Side-chain substitutions in a nanobody against an archaeal DUF2299 protein

The nanobody covered a stretch of β-strands and an adjoining loop on a DUF2299 domain-containing protein from Archaea. The strands presented aromatic and charged side chains, including several arginines, while the loop was largely acidic. Every structure and binding outcome described here came from computation rather than experiment.

Target sequence: MEDETVPQTTGEARERIKSWLTEERLLKETVEDERLSFHFACEYPVGSGRHMNVFQPKDHEDLIVIFSRIRLVDLHKNALAAMPQKEKERLIWQMRYDLLFRESSFEMEMKEGELEGFRFTRELYADGLNKNLFMDAIRENFKGELYVIWKFQEVFGEGQAARISGPPEPMYC

Starting nanobody: QLQLVESGGGLVQAGGSMRLSCAASRNVSVFEMGWHRQAPGKQRELVAKIELDYIDYADSVKGRFTISRDNTKNTVYLQMNSLKVEDTAVYYCAAGPPWEDDLYWGQGTQVTVSS

The two are predicted to dock like this:
Amino acid sequence: MEDETVPQTTGEARERIKSWLTEERLLKETVEDERLSFHFACEYPVGSGRHMNVFQPKDHEDLIVIFSRIRLVDLHKNALAAMPQKEKERLIWQMRYDLLFRESSFEMEMKEGELEGFRFTRELYADGLNKNLFMDAIRENFKGELYVIWKFQEVFGEGQAARISGPPEPMYC
Amino acid sequence: QLQLVESGGGLVQAGGSMRLSCAASRNVSVFEMGWHRQAPGKQRELVAKIELDYIDYADSVKGRFTISRDNTKNTVYLQMNSLKVEDTAVYYCAAGPPWEDDLYWGQGTQVTVSS
Repeated sequence: MEDETVPQTTGEARERIKSWLTEERLLKETVEDERLSFHFACEYPVGSGRHMNVFQPKDHEDLIVIFSRIRLVDLHKNALAAMPQKEKERLIWQMRYDLLFRESSFEMEMKEGELEGFRFTRELYADGLNKNLFMDAIRENFKGELYVIWKFQEVFGEGQAARISGPPEPMYC
Repeated sequence: QLQLVESGGGLVQAGGSMRLSCAASRNVSVFEMGWHRQAPGKQRELVAKIELDYIDYADSVKGRFTISRDNTKNTVYLQMNSLKVEDTAVYYCAAGPPWEDDLYWGQGTQVTVSS
């Protein structure tokens, strides 16, 4: 008589998610935020230095959000800004279509009309949530970051500043 | 509630230096933190922000201002060197998670640079 797929309360979902994150050694910190029912700061993959956040907004007791962000380094931002406008627009549209149908939602971050980075969000509902679905969502958010890393390496590492200046610089924070 | 308290503002001569501090009431190590300023008659503008290892500056202050943080003290700093009269403004500390546009704000500290 086990009902592990339908949490009864926000407290039950919080403890299940905390347990899963701890079991996988992803949990770095429990963060207090009065706007959230809970917030876990995570590292994924383990040992990578890459940040991922898992939280529940107070006004959505059935919602779990997985969030990650990647920012372009100055080298890639400058290379993108130097691109001919038609090529830049084609690249940006290609990335939009590449990301459109993935399970995680994305948002391009702009500063003064120039691409700064990407946000990746996966929304899960506590009803029916289990460890398998939760961990799949974690991996899918990371694949969004990996897509950005590889896309910029493909485009700029083959004929741009990264090849001229030696080893590739990190393109993420 | 998260509270942000700025300190270190005041009057300084052009060419001088000043250091602002912003103490948070709890752990903010995962938050994006930064400094904004509002000069008389102008809109509030970003001066500097820091998230983890990522730092960004407004062009007008790049090379003169340095943002840093000490997570053990829940404090972010703005070191302002080679100050200009144009840097005169109320400086606000801001903090929040990267998914939220509605930031927590301090009450501001006046910086006045005299010629």

Residues were numbered sequentially along each chain, without an antibody numbering scheme. Each nanobody mutant was made from, and compared with, the best design at that point, termed the parent sequence.

W99I, in CDR3, was predicted to be an affinity-reducing change. Trp99 had rested against target His39, Asn53, Phe55 and Phe67. Isoleucine exchanged His39 for Leu36, the pose shifted, and the binder's N-terminus lost contact with target Glu34. A small branched side chain probably covered this aromatic patch less well than the broad indole.

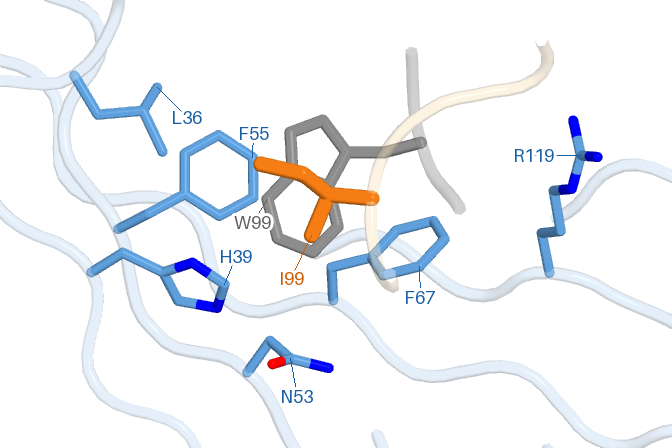
W99I beside target His39, Asn53, Phe55 and Phe67, with the old side chain gray, the new one orange and target residues blue. Only one of the repeated predictions is pictured each time, with dashes for its possible hydrogen bonds; the text counts only contacts that most of the models share.

Under D56L, in CDR2, modelled binding was far worse. Asp56 had formed a salt bridge with target Lys111, despite lying near the like-charged Glu116. The mutant could not be placed reliably, so the importance of that bridge remained an inference.

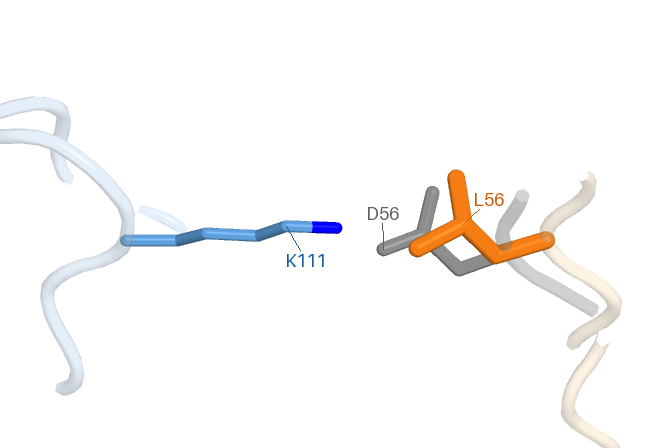
D56L beside target Lys111.

With L52H, also in CDR2, predicted binding improved, and the substitution was carried forward. Both side chains lay against target His51, and a few contacts with the target's loop were lost elsewhere. An imidazole may suit a neighbouring histidine better than leucine does, but the contacts did not explain the gain.

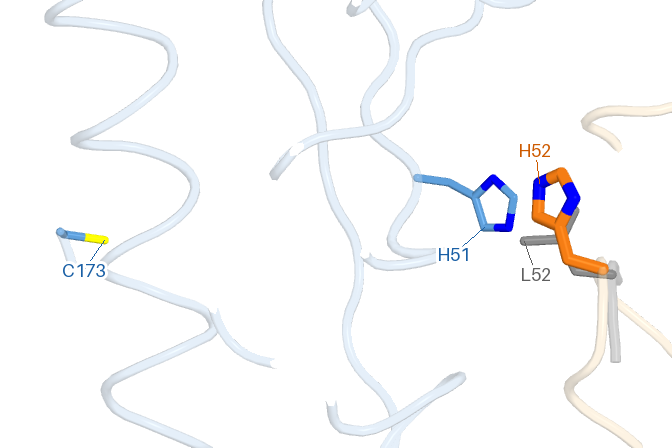
L52H with target His51 and Cys173.

For E32D, in CDR1, computed affinity roughly matched that of the parent sequence, which was retained. Glu32 had formed salt bridges with target Arg69 and Arg71, whereas the shorter aspartate reached only Arg69. Binder Glu51 also paired with both arginines, which may have made the loss tolerable.

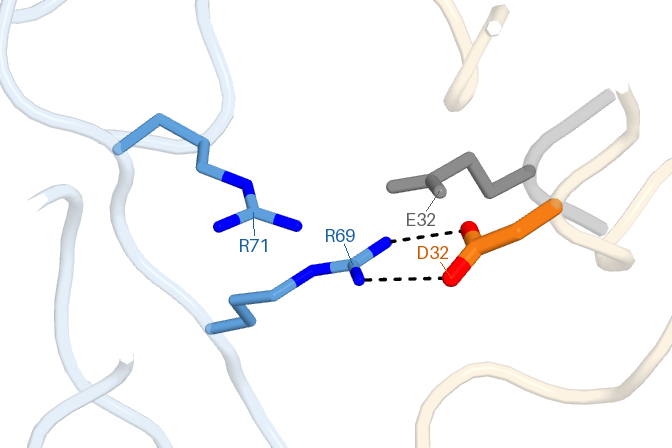
E32D beside target Arg69 and Arg71.

The CDR3 mutant P98Q was expected to bind less tightly than the parent sequence. Glutamine preserved the contacts with target Phe67 and Arg69 and the backbone hydrogen bond to Arg119, although binder Glu100 lost its salt bridge to target Arg35. With the local partners unchanged, proline's advantage may have lain in stiffening CDR3.

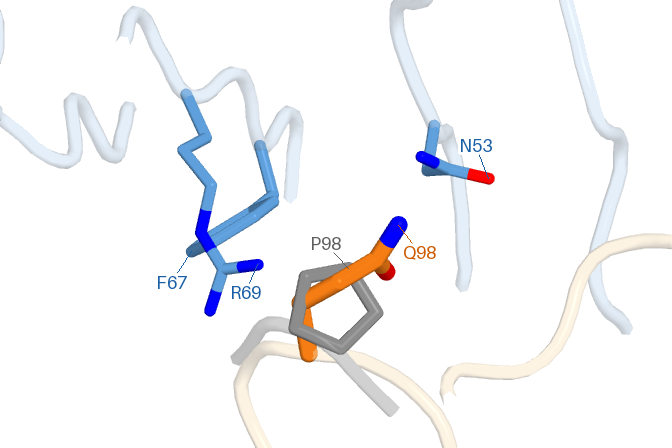
P98Q with target Asn53, Phe67 and Arg69.

D53F, in CDR2, was predicted to reduce affinity sharply. Asp53 had made no consistent contact with the target, and the mutant gave no dependable model of the complex, so contacts offered no explanation. Aspartate may have supported the CDR2 turn, or the phenyl ring may have lacked room.

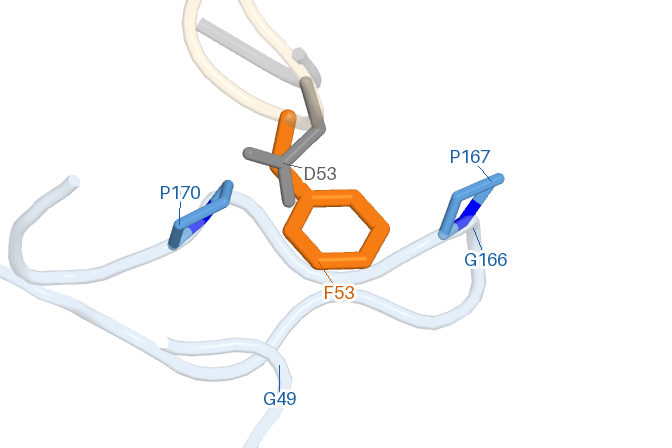
D53F with target Gly49, Gly166, Pro167 and Pro170.

Under N27R in CDR1 together with P97L in CDR3, modelled binding was better, and both substitutions entered the parent sequence. Arg27 replaced asparagine's hydrogen bond to target Glu29 with a salt bridge and close packing. Leu97 grazed target Asp33, Arg35, Leu36 and His39, where proline had grazed only Arg35. Elsewhere, binder Glu100 exchanged its salt bridge to target Arg35 for packing, and binder Asp101 lost its bridge to target Arg119. Either charge pairing or fuller coverage of the loop could have helped, but neither substitution was examined alone.

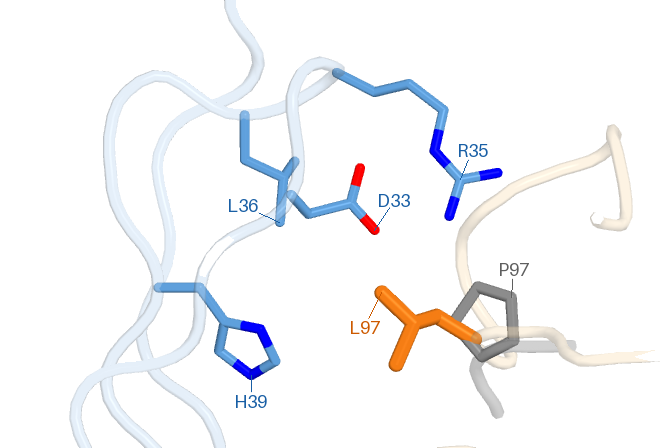
P97L with target Asp33, Arg35, Leu36 and His39.

With Y54E, in CDR2, predicted binding deteriorated greatly. Tyr54 had lain against target Arg71 and hydrogen-bonded to Glu116, whereas glutamate only brushed Arg71. The substitution removed a flat packing surface and probably brought an unfavourable negative charge near target Glu116.

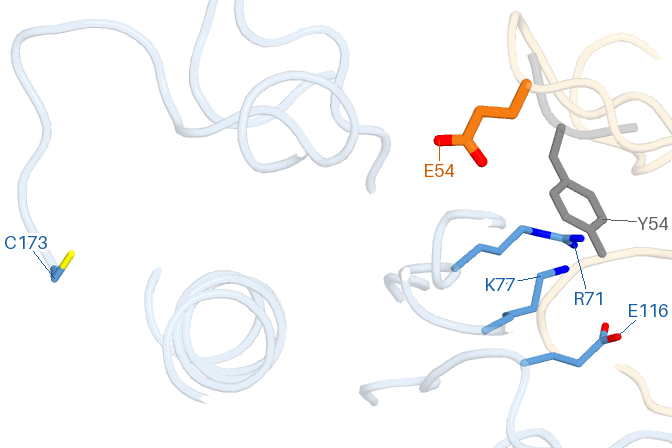
Y54E with target Arg71, Lys77 and Glu116.

For F31L, in CDR1, computed affinity decreased. Phe31 had made glancing contact with target Val31, Asp33 and Arg35, and leucine maintained none of it. Other contacts rearranged, but the result suggested that the reach of the ring was useful.

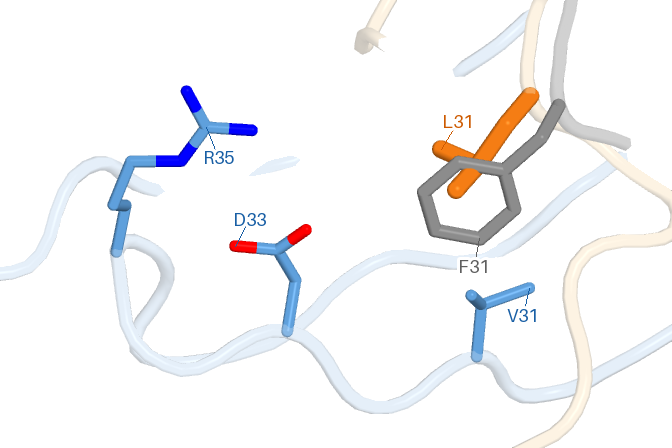
F31L beside target Val31, Asp33 and Arg35.

The F31Y mutant was expected to bind more tightly and became the parent sequence. In place of phenylalanine's light contacts, tyrosine formed a hydrogen bond to target Asp33, with no change elsewhere. The added hydroxyl, a good donor for a carboxylate, was the likely source of the gain.

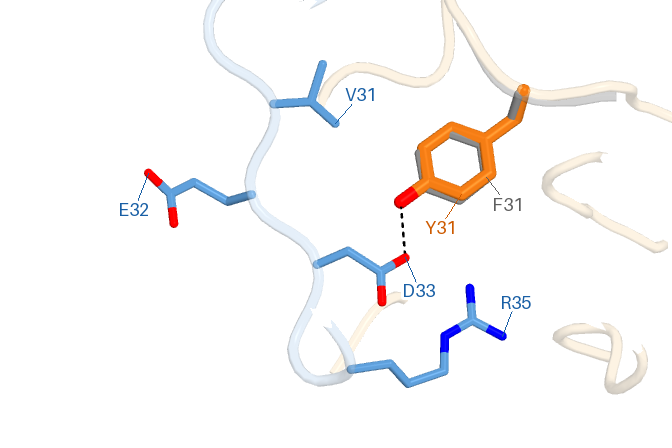
F31Y beside target Val31, Glu32, Asp33 and Arg35.

Y104T, at the end of CDR3, was modelled as an affinity-reducing change. Tyr104 had engaged target Asp33, Glu34 and Arg35 through both packing and hydrogen bonds. Threonine, apparently too short, made no lasting contact, and the bond from binder Tyr31 to target Asp33 also disappeared.

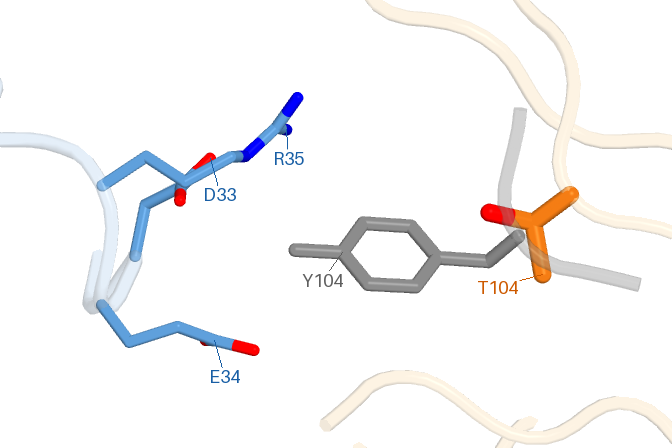
Y104T with target Asp33, Glu34 and Arg35.

Under Y54L, predicted binding was worse. Leucine still met target Arg71 but could not hydrogen-bond to Glu116, and binder Asp56 lost its salt bridge to target Lys111. A branched aliphatic group may have fitted against the arginine less well than a flat ring.

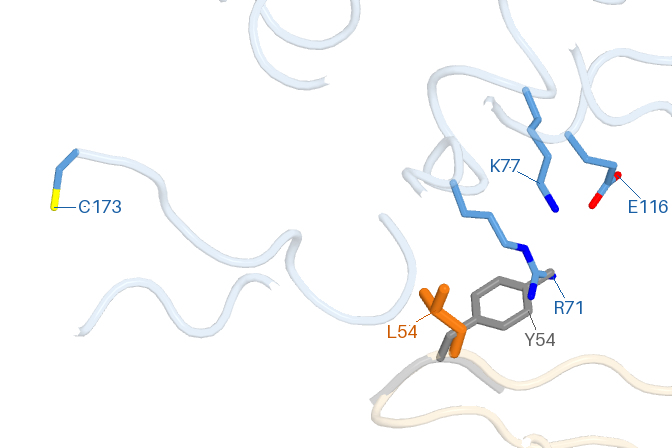
Y54L with target Arg71, Lys77 and Glu116.

With W99Y, computed binding deteriorated. Tyrosine kept all of tryptophan's partners, added target Leu36 and hydrogen-bonded to His39, while binder Pro98 lost contact with target Arg69. Taken with W99I, this suggested that the size and shape of the indole mattered more than an extra polar bond.

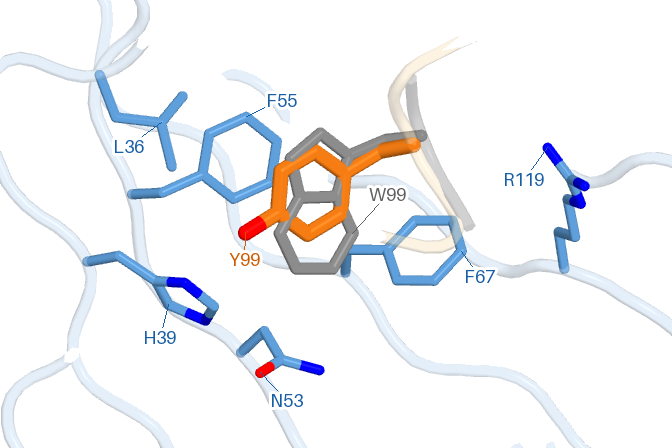
W99Y with target Leu36, His39, Asn53, Phe55 and Phe67.

For Y54F, predicted affinity was about equal to that of the parent sequence, and tyrosine was kept. Phenylalanine stayed against target Arg71 but gave up the hydrogen bond to Glu116. Since leucine and glutamate had both fared worse, the ring appeared to be the important feature and the hydroxyl dispensable.

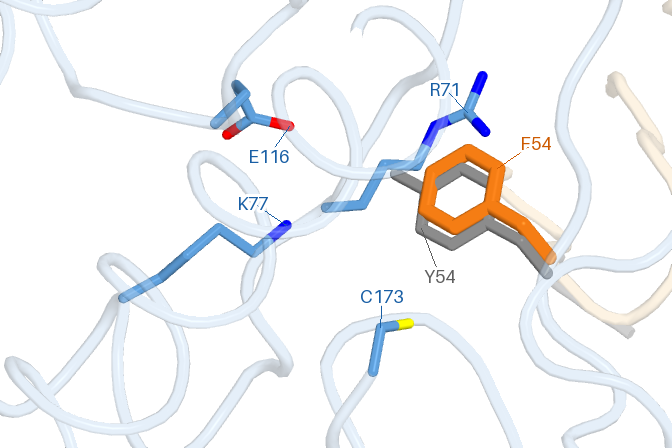
Y54F with target Arg71, Lys77 and Glu116.

The CDR3 mutant E100Q was expected to bind about as well as the parent sequence and was not adopted. Glu100 by then lay against target Arg35 without a salt bridge, and the similarly sized glutamine did the same, so the charge seemed unnecessary in this background.

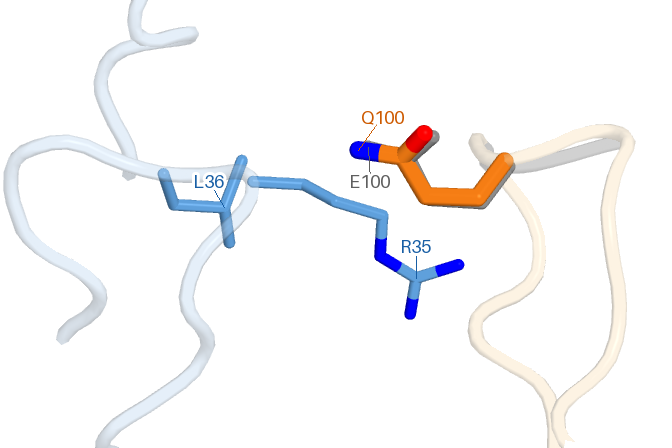
E100Q beside target Arg35 and Leu36.

The best design overall carried N27R, F31Y, L52H and P97L. Its predicted binding was far better than that of the starting nanobody, and its interface was modelled with confidence.

Final nanobody: QLQLVESGGGLVQAGGSMRLSCAASRRVSVYEMGWHRQAPGKQRELVAKIEHDYIDYADSVKGRFTISRDNTKNTVYLQMNSLKVEDTAVYYCAAGLPWEDDLYWGQGTQVTVSS

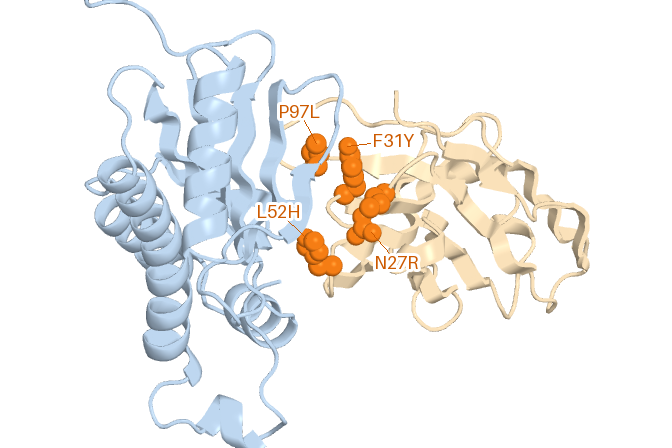
The final complex, with the target pale blue, the binder pale orange and the side chains introduced by N27R, F31Y, L52H and P97L as orange spheres.

Against this target, the predictions favoured a binder built around aromatic side chains. On the strands, these were Trp99 over the target's His39, Phe55 and Phe67 patch, with Pro98 beside it, tyrosine or phenylalanine at position 54 against target Arg71, and His52 against target His51. Along the acidic loop they were Tyr31 and Tyr104, both hydrogen-bonded to target Asp33. Complementary charges surrounded them: acids at binder positions 32 and 51 faced target Arg69 and Arg71, and Asp56 faced target Lys111. Arg27, opposite target Glu29, was favoured in combination with Leu97.

The models tolerated conservative changes at binder positions 32 and 100. They disfavoured smaller side chains at 99 and 104, non-aromatic ones at 31 and 54, glutamine in place of Pro98, and hydrophobic replacements for Asp56 or Asp53, even though the latter had no regular partner on the target.